The surface this nanobody covers on L-rhamnose mutarotase from Actinomycetes is made up of a helical stretch of mixed hydrophobic and charged residues, parts of several strands, and the adjoining loops. All the structures and outcomes described here come from model predictions, not from experiments.

Target sequence: MRIALHTRVRADRVDAYEQAHREVPAELTRAIRAAGCTSWTIWRSGTELFHLLECEDYASLLAALEKLPVNMAWQARMAELLDVVHDYSDEGADAGLPVVWQL

Starting nanobody: QVQLVESGGGSVQPGGSLRLSCVVSGYISNIKFRGWFRQVPGKGLEWVSGIDRSDGSTYYADSVKGRFTISQDNAKNTVYLQMNSLKPEDTAMYYCAAWRRFLLGGPTKYYWGKGTQVTVSS

Co-folded model of the target and the binder:
């Protein structure tokens, strides 16, 4: 399944965000792949960030990551860099941006 | 209004113990986790420990595992951090936090206390 997300980096943290993603912890990337994520790309335009993920089962991916210590540390680091523009968290979890058109 | 209020910080010698408390008041919908973060001046925020509200499971950073214990008392709406075998490296401002379930690839909203200072020195 394909998941599209929109996030925003704080205006004074763009360089820090990009630097952090040059050195994503290997333990985290292994866990993401082990949980069934086969592709994850992030694009930036100014402060706007666009994500495209491909995964086997989105609910299983979230469950595998949400209690993982390396992801808790990573999310705390991202919270210092990012603005919150969408609330993708809740029990009825929004799976991301709606599709408008698909070829 | 959501408020998180920490207490129990102070100064201790290396090898000493402290117990931090965090009282949560007000309404927080959909909060899944509560926990502790710390910050040394001039450094980034570091996650220390977390507890899942729903099943009570606990999580620790490697740097504190075996020395720190997180717990909760739901009747008092309070989260505790028992800190044993304290080291000079544990000197930091400690923040109580509450946060929602993570979404993949995006930040979650955190609710923060004002912090309590822990100083470990001879």
């Amino acid at each position: 399944m394909r998941i599209a997300l929109h996030t925003r980096v704080r205006a004074d943290r763009v360089d820090a965000y990009e630097q952090a993603h040059r050195e994503v912890p290997a333990e985290l990337t292994r866990a993401i792949r082990a949980a069934g994520c086969t592709s994850w790309t992030i694009w930036r335009s100014g402060t706007e960030l666009f994500h495209l993920l491909e995964c086997e089962d989105y609910a299983s991916l979230l469950a595998a990551l949400e209690k993982l210590p390396v992801n808790m540390a990573w999310q705390a680091r991202m919270a210092e860099l990012l603005d919150v523009v969408h609330d993708y968290s809740d029990e009825g979890a929004d799976a991301g941006l709606p599709v408008v058109w698909q070829l | 209004q959501v408020q998180l209020v920490e207490s129990g910080g102070g100064s201790v010698q290396p090898g000493g113990s402290l117990r931090l408390s965090c009282v949560v008041s007000g309404y927080i919908s959909n909060i899944k986790f509560r926990g502790w973060f710390r910050q040394v001046p001039g450094k980034g925020l570091e996650w220390v420990s977390g507890i899942d509200r729903s099943d009570g499971s606990t999580y620790y950073a490697d740097s504190v595992k075996g020395r720190f214990t997180i717990s909760q008392d739901n009747a008092k709406n309070t989260v505790y951090l028992q800190m044993n075998s304290l080291k000079p490296e544990d000197t930091a401002m400690y923040y109580c936090a509450a946060w929602r379930r993570f979404l993949l690839g995006g930040p979650t909203k955190y609710y923060w206390g004002k912090g309590t200072q822990v100083t470990v020195s001879s």

Numbering runs sequentially along each chain and follows no antibody scheme. Every swap is in the binder, and each mutant is compared with the parent, meaning the best design up to that point.

The first mutant makes three CDR3 swaps: Phe102 to Ile, Leu103 to Ile and Gly106 to Glu. Predicted binding is essentially unchanged. Ile102 rests against the target's Glu66 and Gln75 as Phe did, Ile103 adds target Leu62 to its contact with Tyr88, and Glu106 also reaches that tyrosine. Binder Leu104 loses target Leu53, so gains and losses may cancel. The starting design remains the parent.

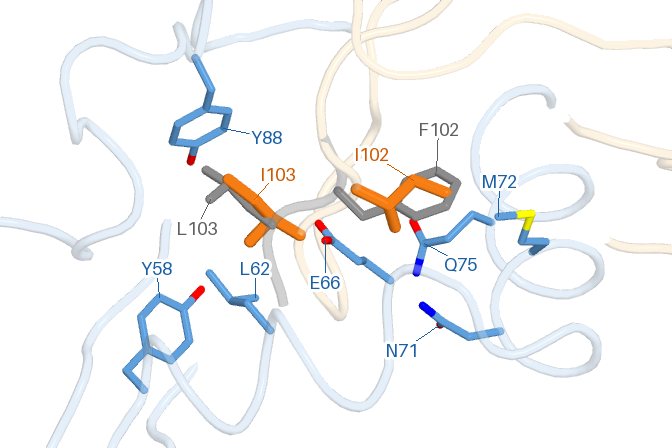
Phe102 to Ile and Leu103 to Ile, with old side chains in gray, new ones in orange, and target residues including Leu62, Glu66, Gln75 and Tyr88 in blue. Throughout, dashed lines are the polar contacts of just the one model drawn; the text counts only contacts that most of the models share.

Leu103 to Phe with Pro107 to Leu, both in CDR3, is predicted to boost binding. Residue 103 moves from the target's Tyr88 to its Leu5, Tyr58 and Leu62, while residue 107 keeps target Leu82 and adds Val84. The larger hydrophobic side chains plausibly cover these nonpolar patches better, though neither swap is tested alone. Hydrogen bonds also appear from binder Gln39 to target Glu80 and from binder Ser57 to target Lys67. This mutant becomes the parent.

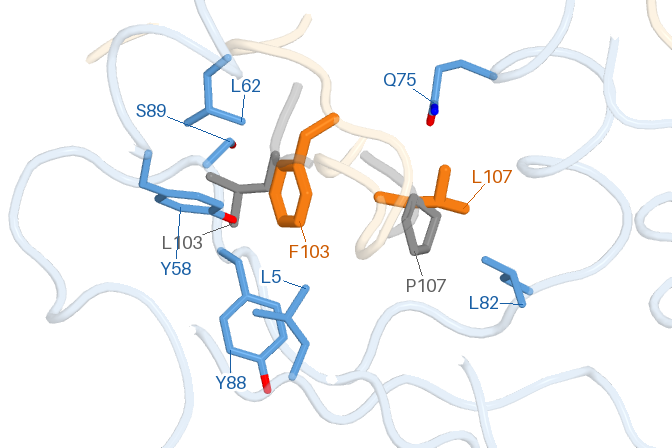
Leu103 to Phe and Pro107 to Leu, with target Leu5, Tyr58, Leu62, Leu82 and Tyr88.

In CDR2, Asp55 to Leu plus Tyr59 to Asp gives a large predicted loss. In the parent, Asp55 forms a salt bridge with the target's Lys67, and Tyr59 lies against that lysine and target Met72. The mutant cannot be placed reliably on the target, perhaps because the lysine loses both a charge partner and its aromatic cover.

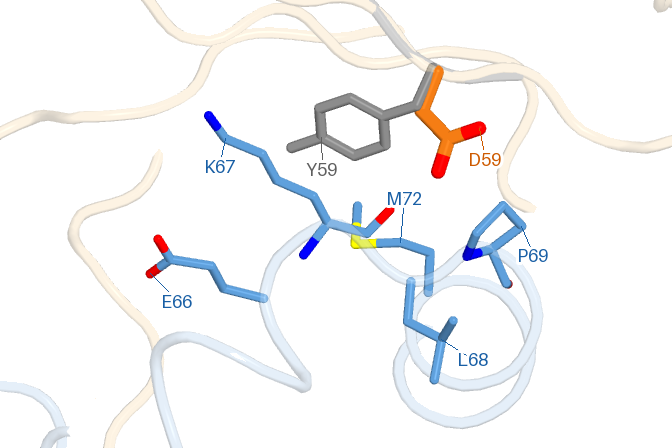
Tyr59 to Asp, laid onto the parent's pose, near target Lys67, Pro69 and Met72.

Combining Asn30 to Ser in CDR1 with Thr108 to Ser and Lys109 to Asn in CDR3 leaves predicted binding about level. Thr108's hydrogen bonds to the target's Asp87 and Ser89 disappear, but Asn109 makes its own to Asp87, which may compensate. Residue 30 has little contact to lose. These swaps are not kept.

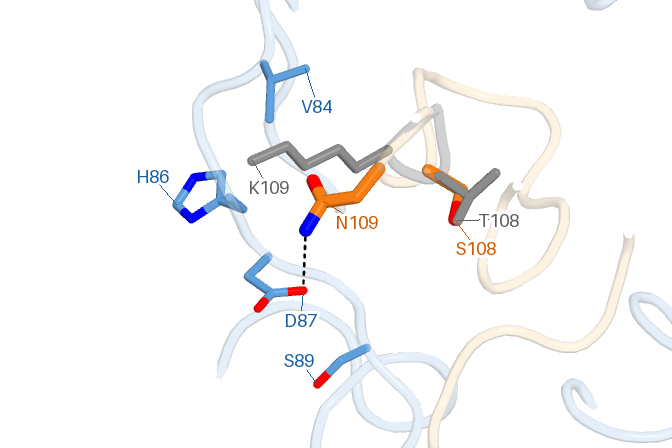
Lys109 to Asn and Thr108 to Ser beside target Val84, His86, Asp87 and Ser89.

With Leu104 to Phe and Tyr110 to Gly, both in CDR3, the nanobody is predicted to bind far more weakly. The parent's Leu104 sits among the target's Leu28, Ile32, Trp40 and Trp74, and its Tyr110 leans on target Ala79. No dependable binding pose emerges for the mutant. A rigid ring may not fit the leucine's pocket, or glycine may loosen the base of the loop, and this pairing cannot separate the two explanations.

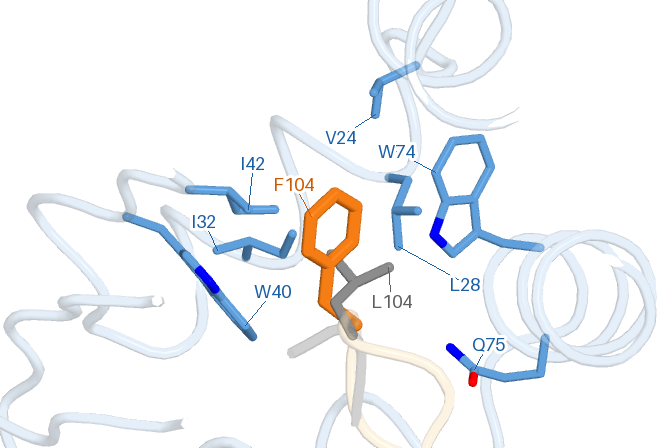
Leu104 to Phe among target Leu28, Ile32, Trp40 and Trp74.

Asn30 to His, alone in CDR1, comes out behind in the prediction. Asn only grazes the target's Asp90 and Glu91, and His finds no lasting partner. The cost may be indirect, since binder Arg100 loses its salt bridge to target Asp87 and binder Arg101 loses a backbone hydrogen bond with target Ser89.

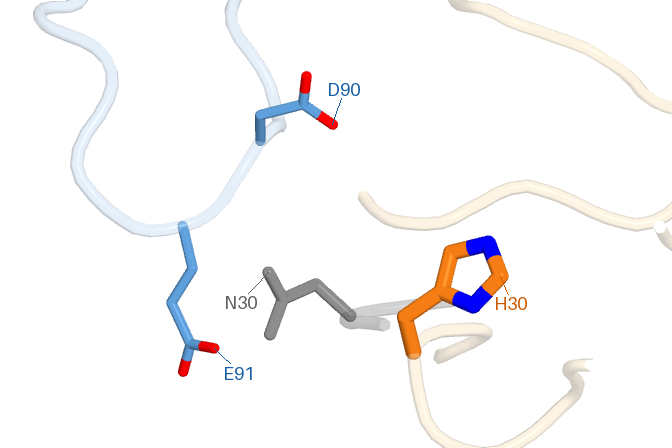
Asn30 to His with target Asp90 and Glu91.

Swapping Lys109 to Tyr in CDR3 is predicted to diminish binding sharply. The lysine makes only glancing contact with the target's Asp87, yet the mutant's placement becomes uncertain. Losing a positive charge near an acidic residue could matter, but the contacts do not explain so large an effect.

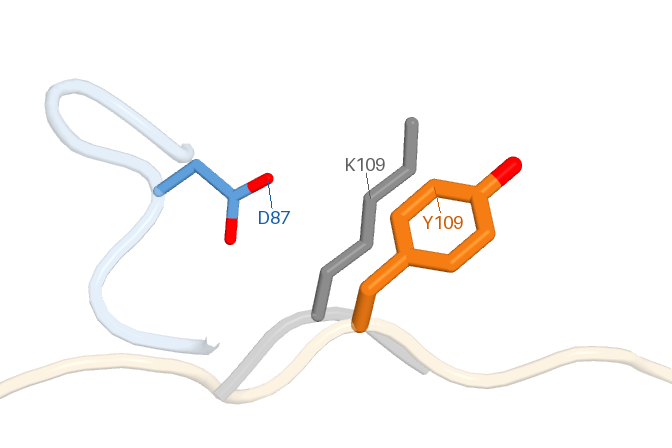
Lys109 to Tyr with target Asp87.

For Leu107 to Tyr, also in CDR3, predicted binding is reduced. The ring keeps the target's Leu82 but trades Val84 for Met78. Farther off, the hydrogen bonds from binder Gln39 and Ser57 are lost, which suggests that accommodating a bulky aromatic here disturbs the rest of the interface.

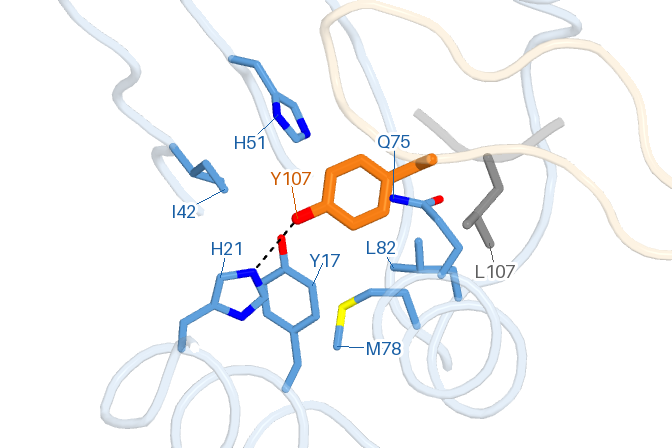
Leu107 to Tyr with target residues including Gln75, Met78 and Leu82.

The next mutant combines Lys32 to Arg in CDR1 with Leu107 to Met and Lys109 to Tyr in CDR3, and it comes out far ahead in the prediction. The binder shifts on the target. Where Lys32 hardly reaches the target's Glu66, Arg32 forms a salt bridge with it, despite the nearby positive charge of target Lys67. Met107 moves to the target's Gln75, Ala76 and Ala79. Tyr109 lies along the target's Val84, His86 and Asp87 and hydrogen bonds to the Asp87 backbone. Binder Phe102 gains packing on the helix, while binder Arg100 and Arg101 give up salt bridges.

All three swaps pass into the new parent. Since Lys109 to Tyr alone is a large predicted loss, its effect appears to depend on the accompanying swaps and the shifted pose.

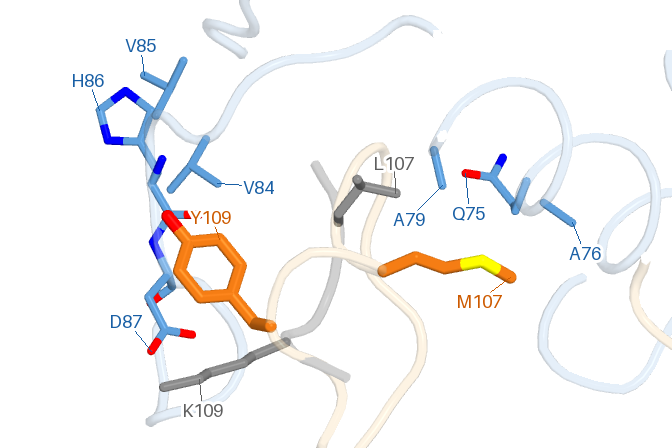
Leu107 to Met and Lys109 to Tyr, with the old binder laid onto the new pose, near target Gln75, Ala76, Ala79, Val84, His86 and Asp87.

Phe33 to Tyr in CDR1 brings a large predicted loss. The ring still lies against the target's Glu66 and Lys67, and the added hydroxyl hydrogen bonds to Glu66. However, binder Arg32 loses its salt bridge to that same glutamate. The hydroxyl may be displacing a more valuable partner, so it pays to check what a new hydrogen bond competes with.

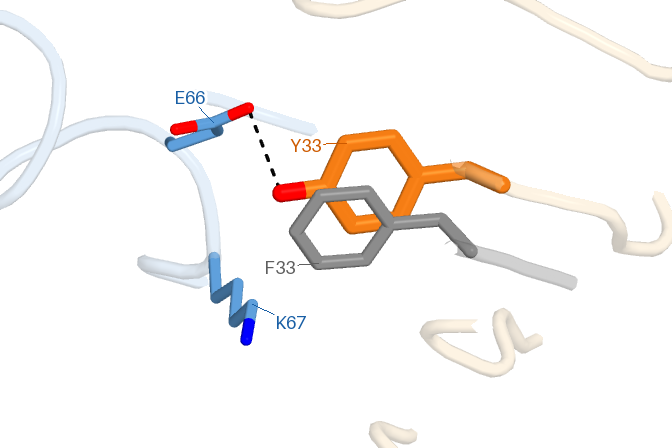
Phe33 to Tyr beside target Glu66 and Lys67.

Reverting Arg32 to Lys in CDR1 greatly reduces predicted binding. Lysine merely brushes the target's Glu66 and Glu91, and the salt bridge from this position is gone. Binder Arg100 and Arg101 regain theirs, but that does not make up the difference. This mutant isolates Arg32 as important to the parent, probably because its longer side chain and broad guanidinium group reach Glu66 more readily.

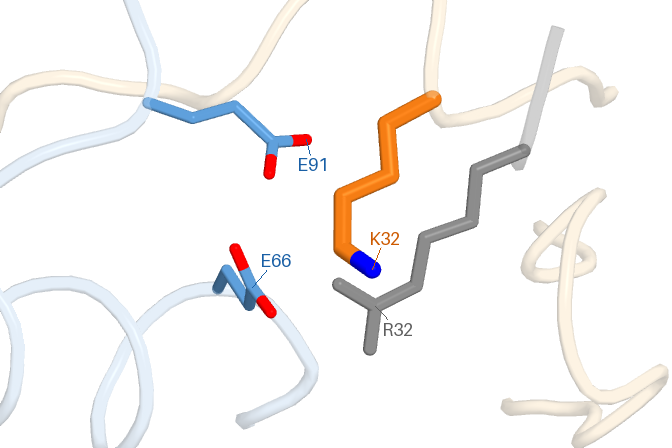
Arg32 to Lys with target Glu66 and Glu91.

With Asn30 to Gly in CDR1, the nanobody is predicted to bind more tightly. Neither residue holds a consistent contact with the target, so the interface offers no direct explanation. Glycine may let CDR1 adopt a more favorable backbone shape. That would be compatible with the earlier parent tolerating small Ser, alongside other swaps, and doing worse with bulky His. Gly30 is carried forward.

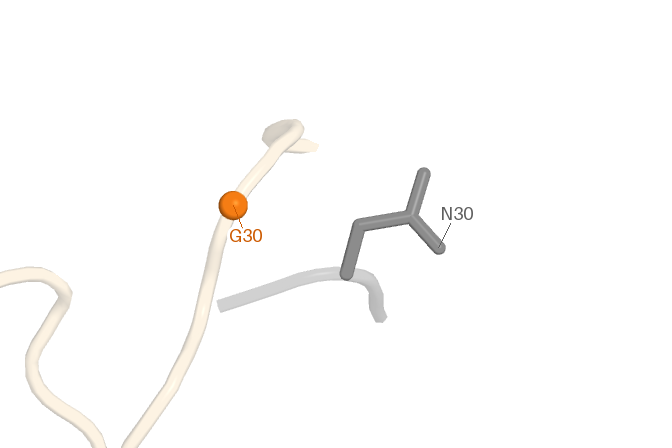
Asn30 to Gly, with the old binder laid onto the new pose and no target residue close enough to draw.

Ser57 to Tyr in CDR2, together with Phe103 to Val and Leu104 to Asp in CDR3, falls far behind in the prediction. In the parent, Ser57 hydrogen bonds to target Lys67, Phe103 now contacts target Tyr88, Ser89 and Ala95, and Leu104 nestles among target Trp40, Tyr58, Leu61 and Leu62. The mutant has no trustworthy pose. Burying a carboxylate in that hydrophobic pocket is likely to be costly, although any of the three swaps could contribute.

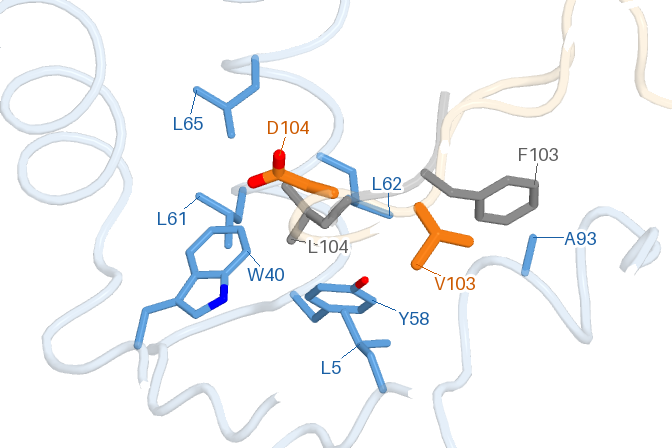
Leu104 to Asp and Phe103 to Val with target Trp40, Tyr58, Leu61 and Leu62.

The CDR3 pair Phe102 to Tyr and Phe103 to Ser is predicted to diminish binding greatly. Phe102 spans the target's Leu62, Leu65, Glu66, Asn71 and Gln75, whereas Tyr102 loses the leucines and Asn71 and picks up Met72. Ser103 replaces aromatic packing with hydrogen bonds to target Gln75 and Asp94, and binder Phe33 comes away from target Glu66 and Lys67. Polar contacts seem a poor substitute for the lost packing.

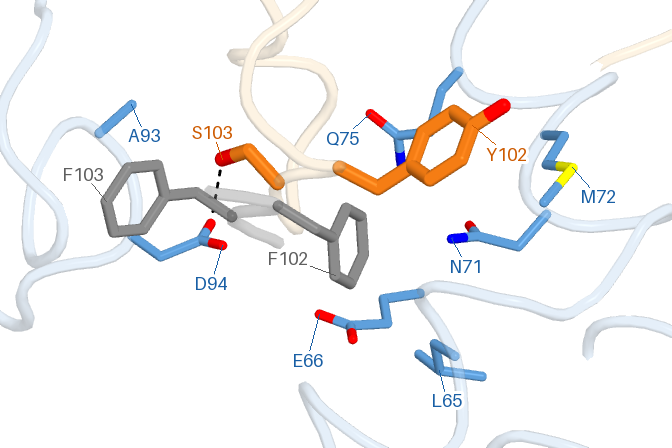
Phe102 to Tyr and Phe103 to Ser with target Leu65, Glu66, Met72, Gln75 and Asp94.

Another CDR3 mutant, carrying Phe103 to Trp, Tyr109 to Arg and Tyr111 to Arg, is predicted to bind more weakly. Trp103 keeps the target's Tyr88 and Ser89 but not Ala95. Tyr109 covers target Val84 through Asp87, while Arg109 retains only Val84, and Arg111 drops the hydrogen bond to target Asp87. Neither arginine forms a salt bridge, so simply adding positive charge near this acidic stretch appears insufficient.

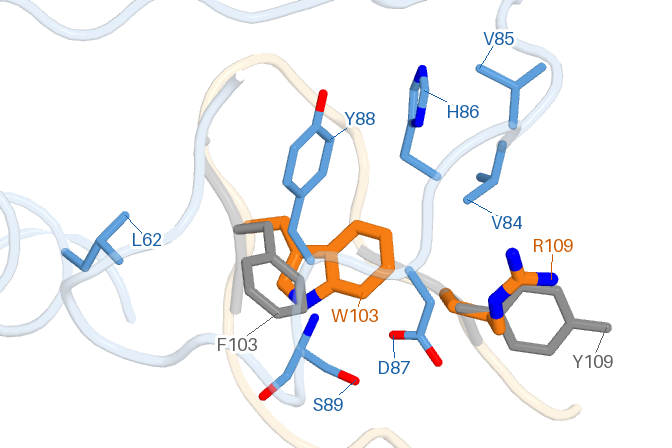
Phe103 to Trp and Tyr109 to Arg along target Val84 through Ser89.

Gly105 to Arg, in the middle of CDR3, produces a steep predicted loss. The glycine sits just within reach of the target's Thr7, Trp40, His51 and Leu82, and with arginine the binder has no well-defined placement. There is probably too little room for a long, charged side chain.

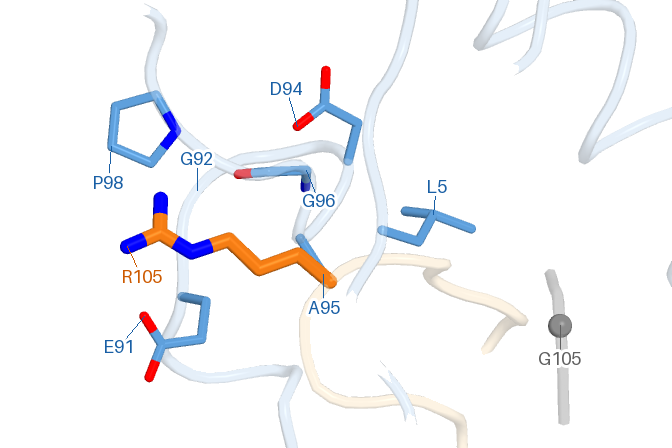
Gly105 to Arg, laid onto the parent's pose, with target Leu5, Glu91, Asp94 and Ala95.

When Arg101 to Asn is paired with Met107 to Glu in CDR3, predicted binding is much reduced. Residue 101 exchanges a hydrogen bond to the backbone of target Ala93 for contact with Ser89. In the current parent's model, Met107 lies against the target's Leu5, Thr7 and Tyr88, and Glu keeps only Thr7. Binder Tyr109 also slips off target Val85 and His86. A charge likely suits this largely nonpolar site poorly, but the swap at 101 may share the blame.

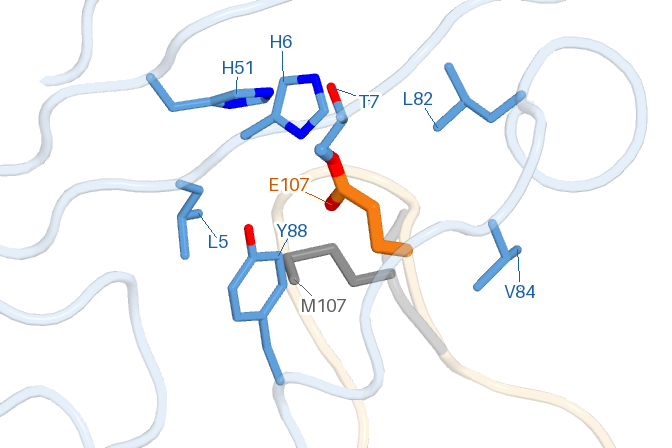
Met107 to Glu with target Leu5, Thr7 and Tyr88.

Asp55 to Met in CDR2 comes out far behind in the prediction. Methionine cannot replace the salt bridge to the target's Lys67, and no reliable complex is found. This single swap supports what the earlier mutant containing Leu55 could only suggest: the negative charge here seems to help hold the binder in place.

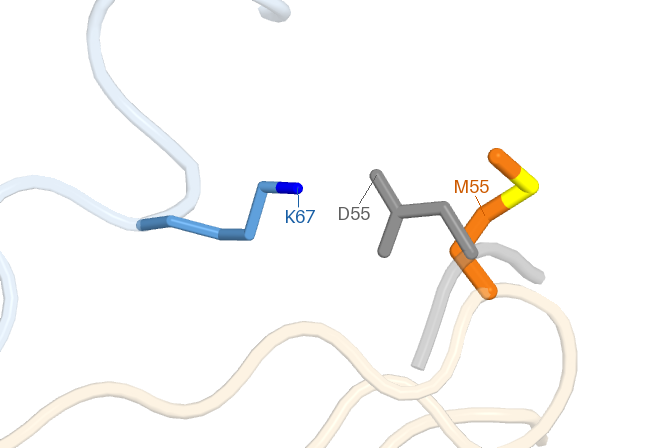
Asp55 to Met, laid onto the parent's pose, beside target Lys67.

The best design overall carries Asn30 to Gly, Lys32 to Arg, Leu103 to Phe, Pro107 to Met (by way of Leu) and Lys109 to Tyr. It is predicted to bind far more tightly than the starting nanobody, and its interface is modelled with confidence.

Final sequence: QVQLVESGGGSVQPGGSLRLSCVVSGYISGIRFRGWFRQVPGKGLEWVSGIDRSDGSTYYADSVKGRFTISQDNAKNTVYLQMNSLKPEDTAMYYCAAWRRFFLGGMTYYYWGKGTQVTVSS

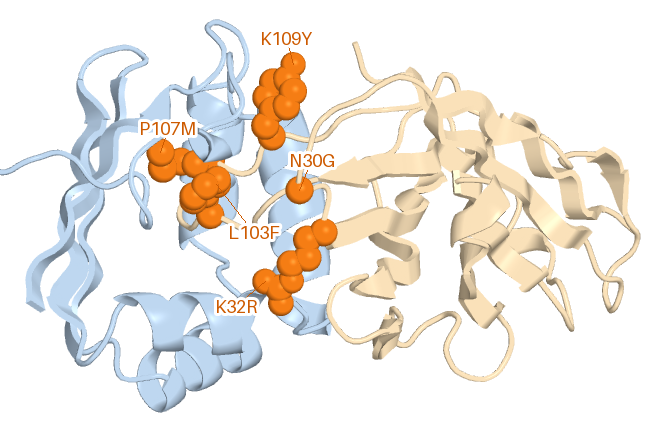
The whole final complex, with the target in pale blue, the binder in pale orange, and side chains that differ from the start as orange spheres.

Against this target, the predictions favor matching the adjacent charges of its Glu66 and Lys67. That means Arg at binder position 32 for the glutamate, with Phe in preference to Tyr at 33. For the lysine it means Asp at 55, joined by binder Asp52, Ser57 and Tyr59. Nearby, Gly is favored at 30 even without a target contact. The binder's framework residues Phe37, Gln39, Leu45 and Trp47 cover the target helix from Pro69 to Glu80, though no mutant tests them.

In CDR3, the predictions favor hydrophobic side chains: Phe102 against the target's Leu62 and Leu65, Phe103 on its Tyr88, Leu104 in the pocket by its Trp40, and Met107 by its Leu5. Binder Tyr109 lies along target Val84 to Asp87 in the Arg32 and Met107 background, while binder Arg100 and Tyr111 supply polar partners for Asp87. Most of these CDR3 preferences rest on combined swaps, so they are less certain individually. The predictions argue against removing the charge at 55, putting polar or charged groups at 102 to 104 or 107, placing a bulky ring at 107, and replacing Gly105 with a large side chain.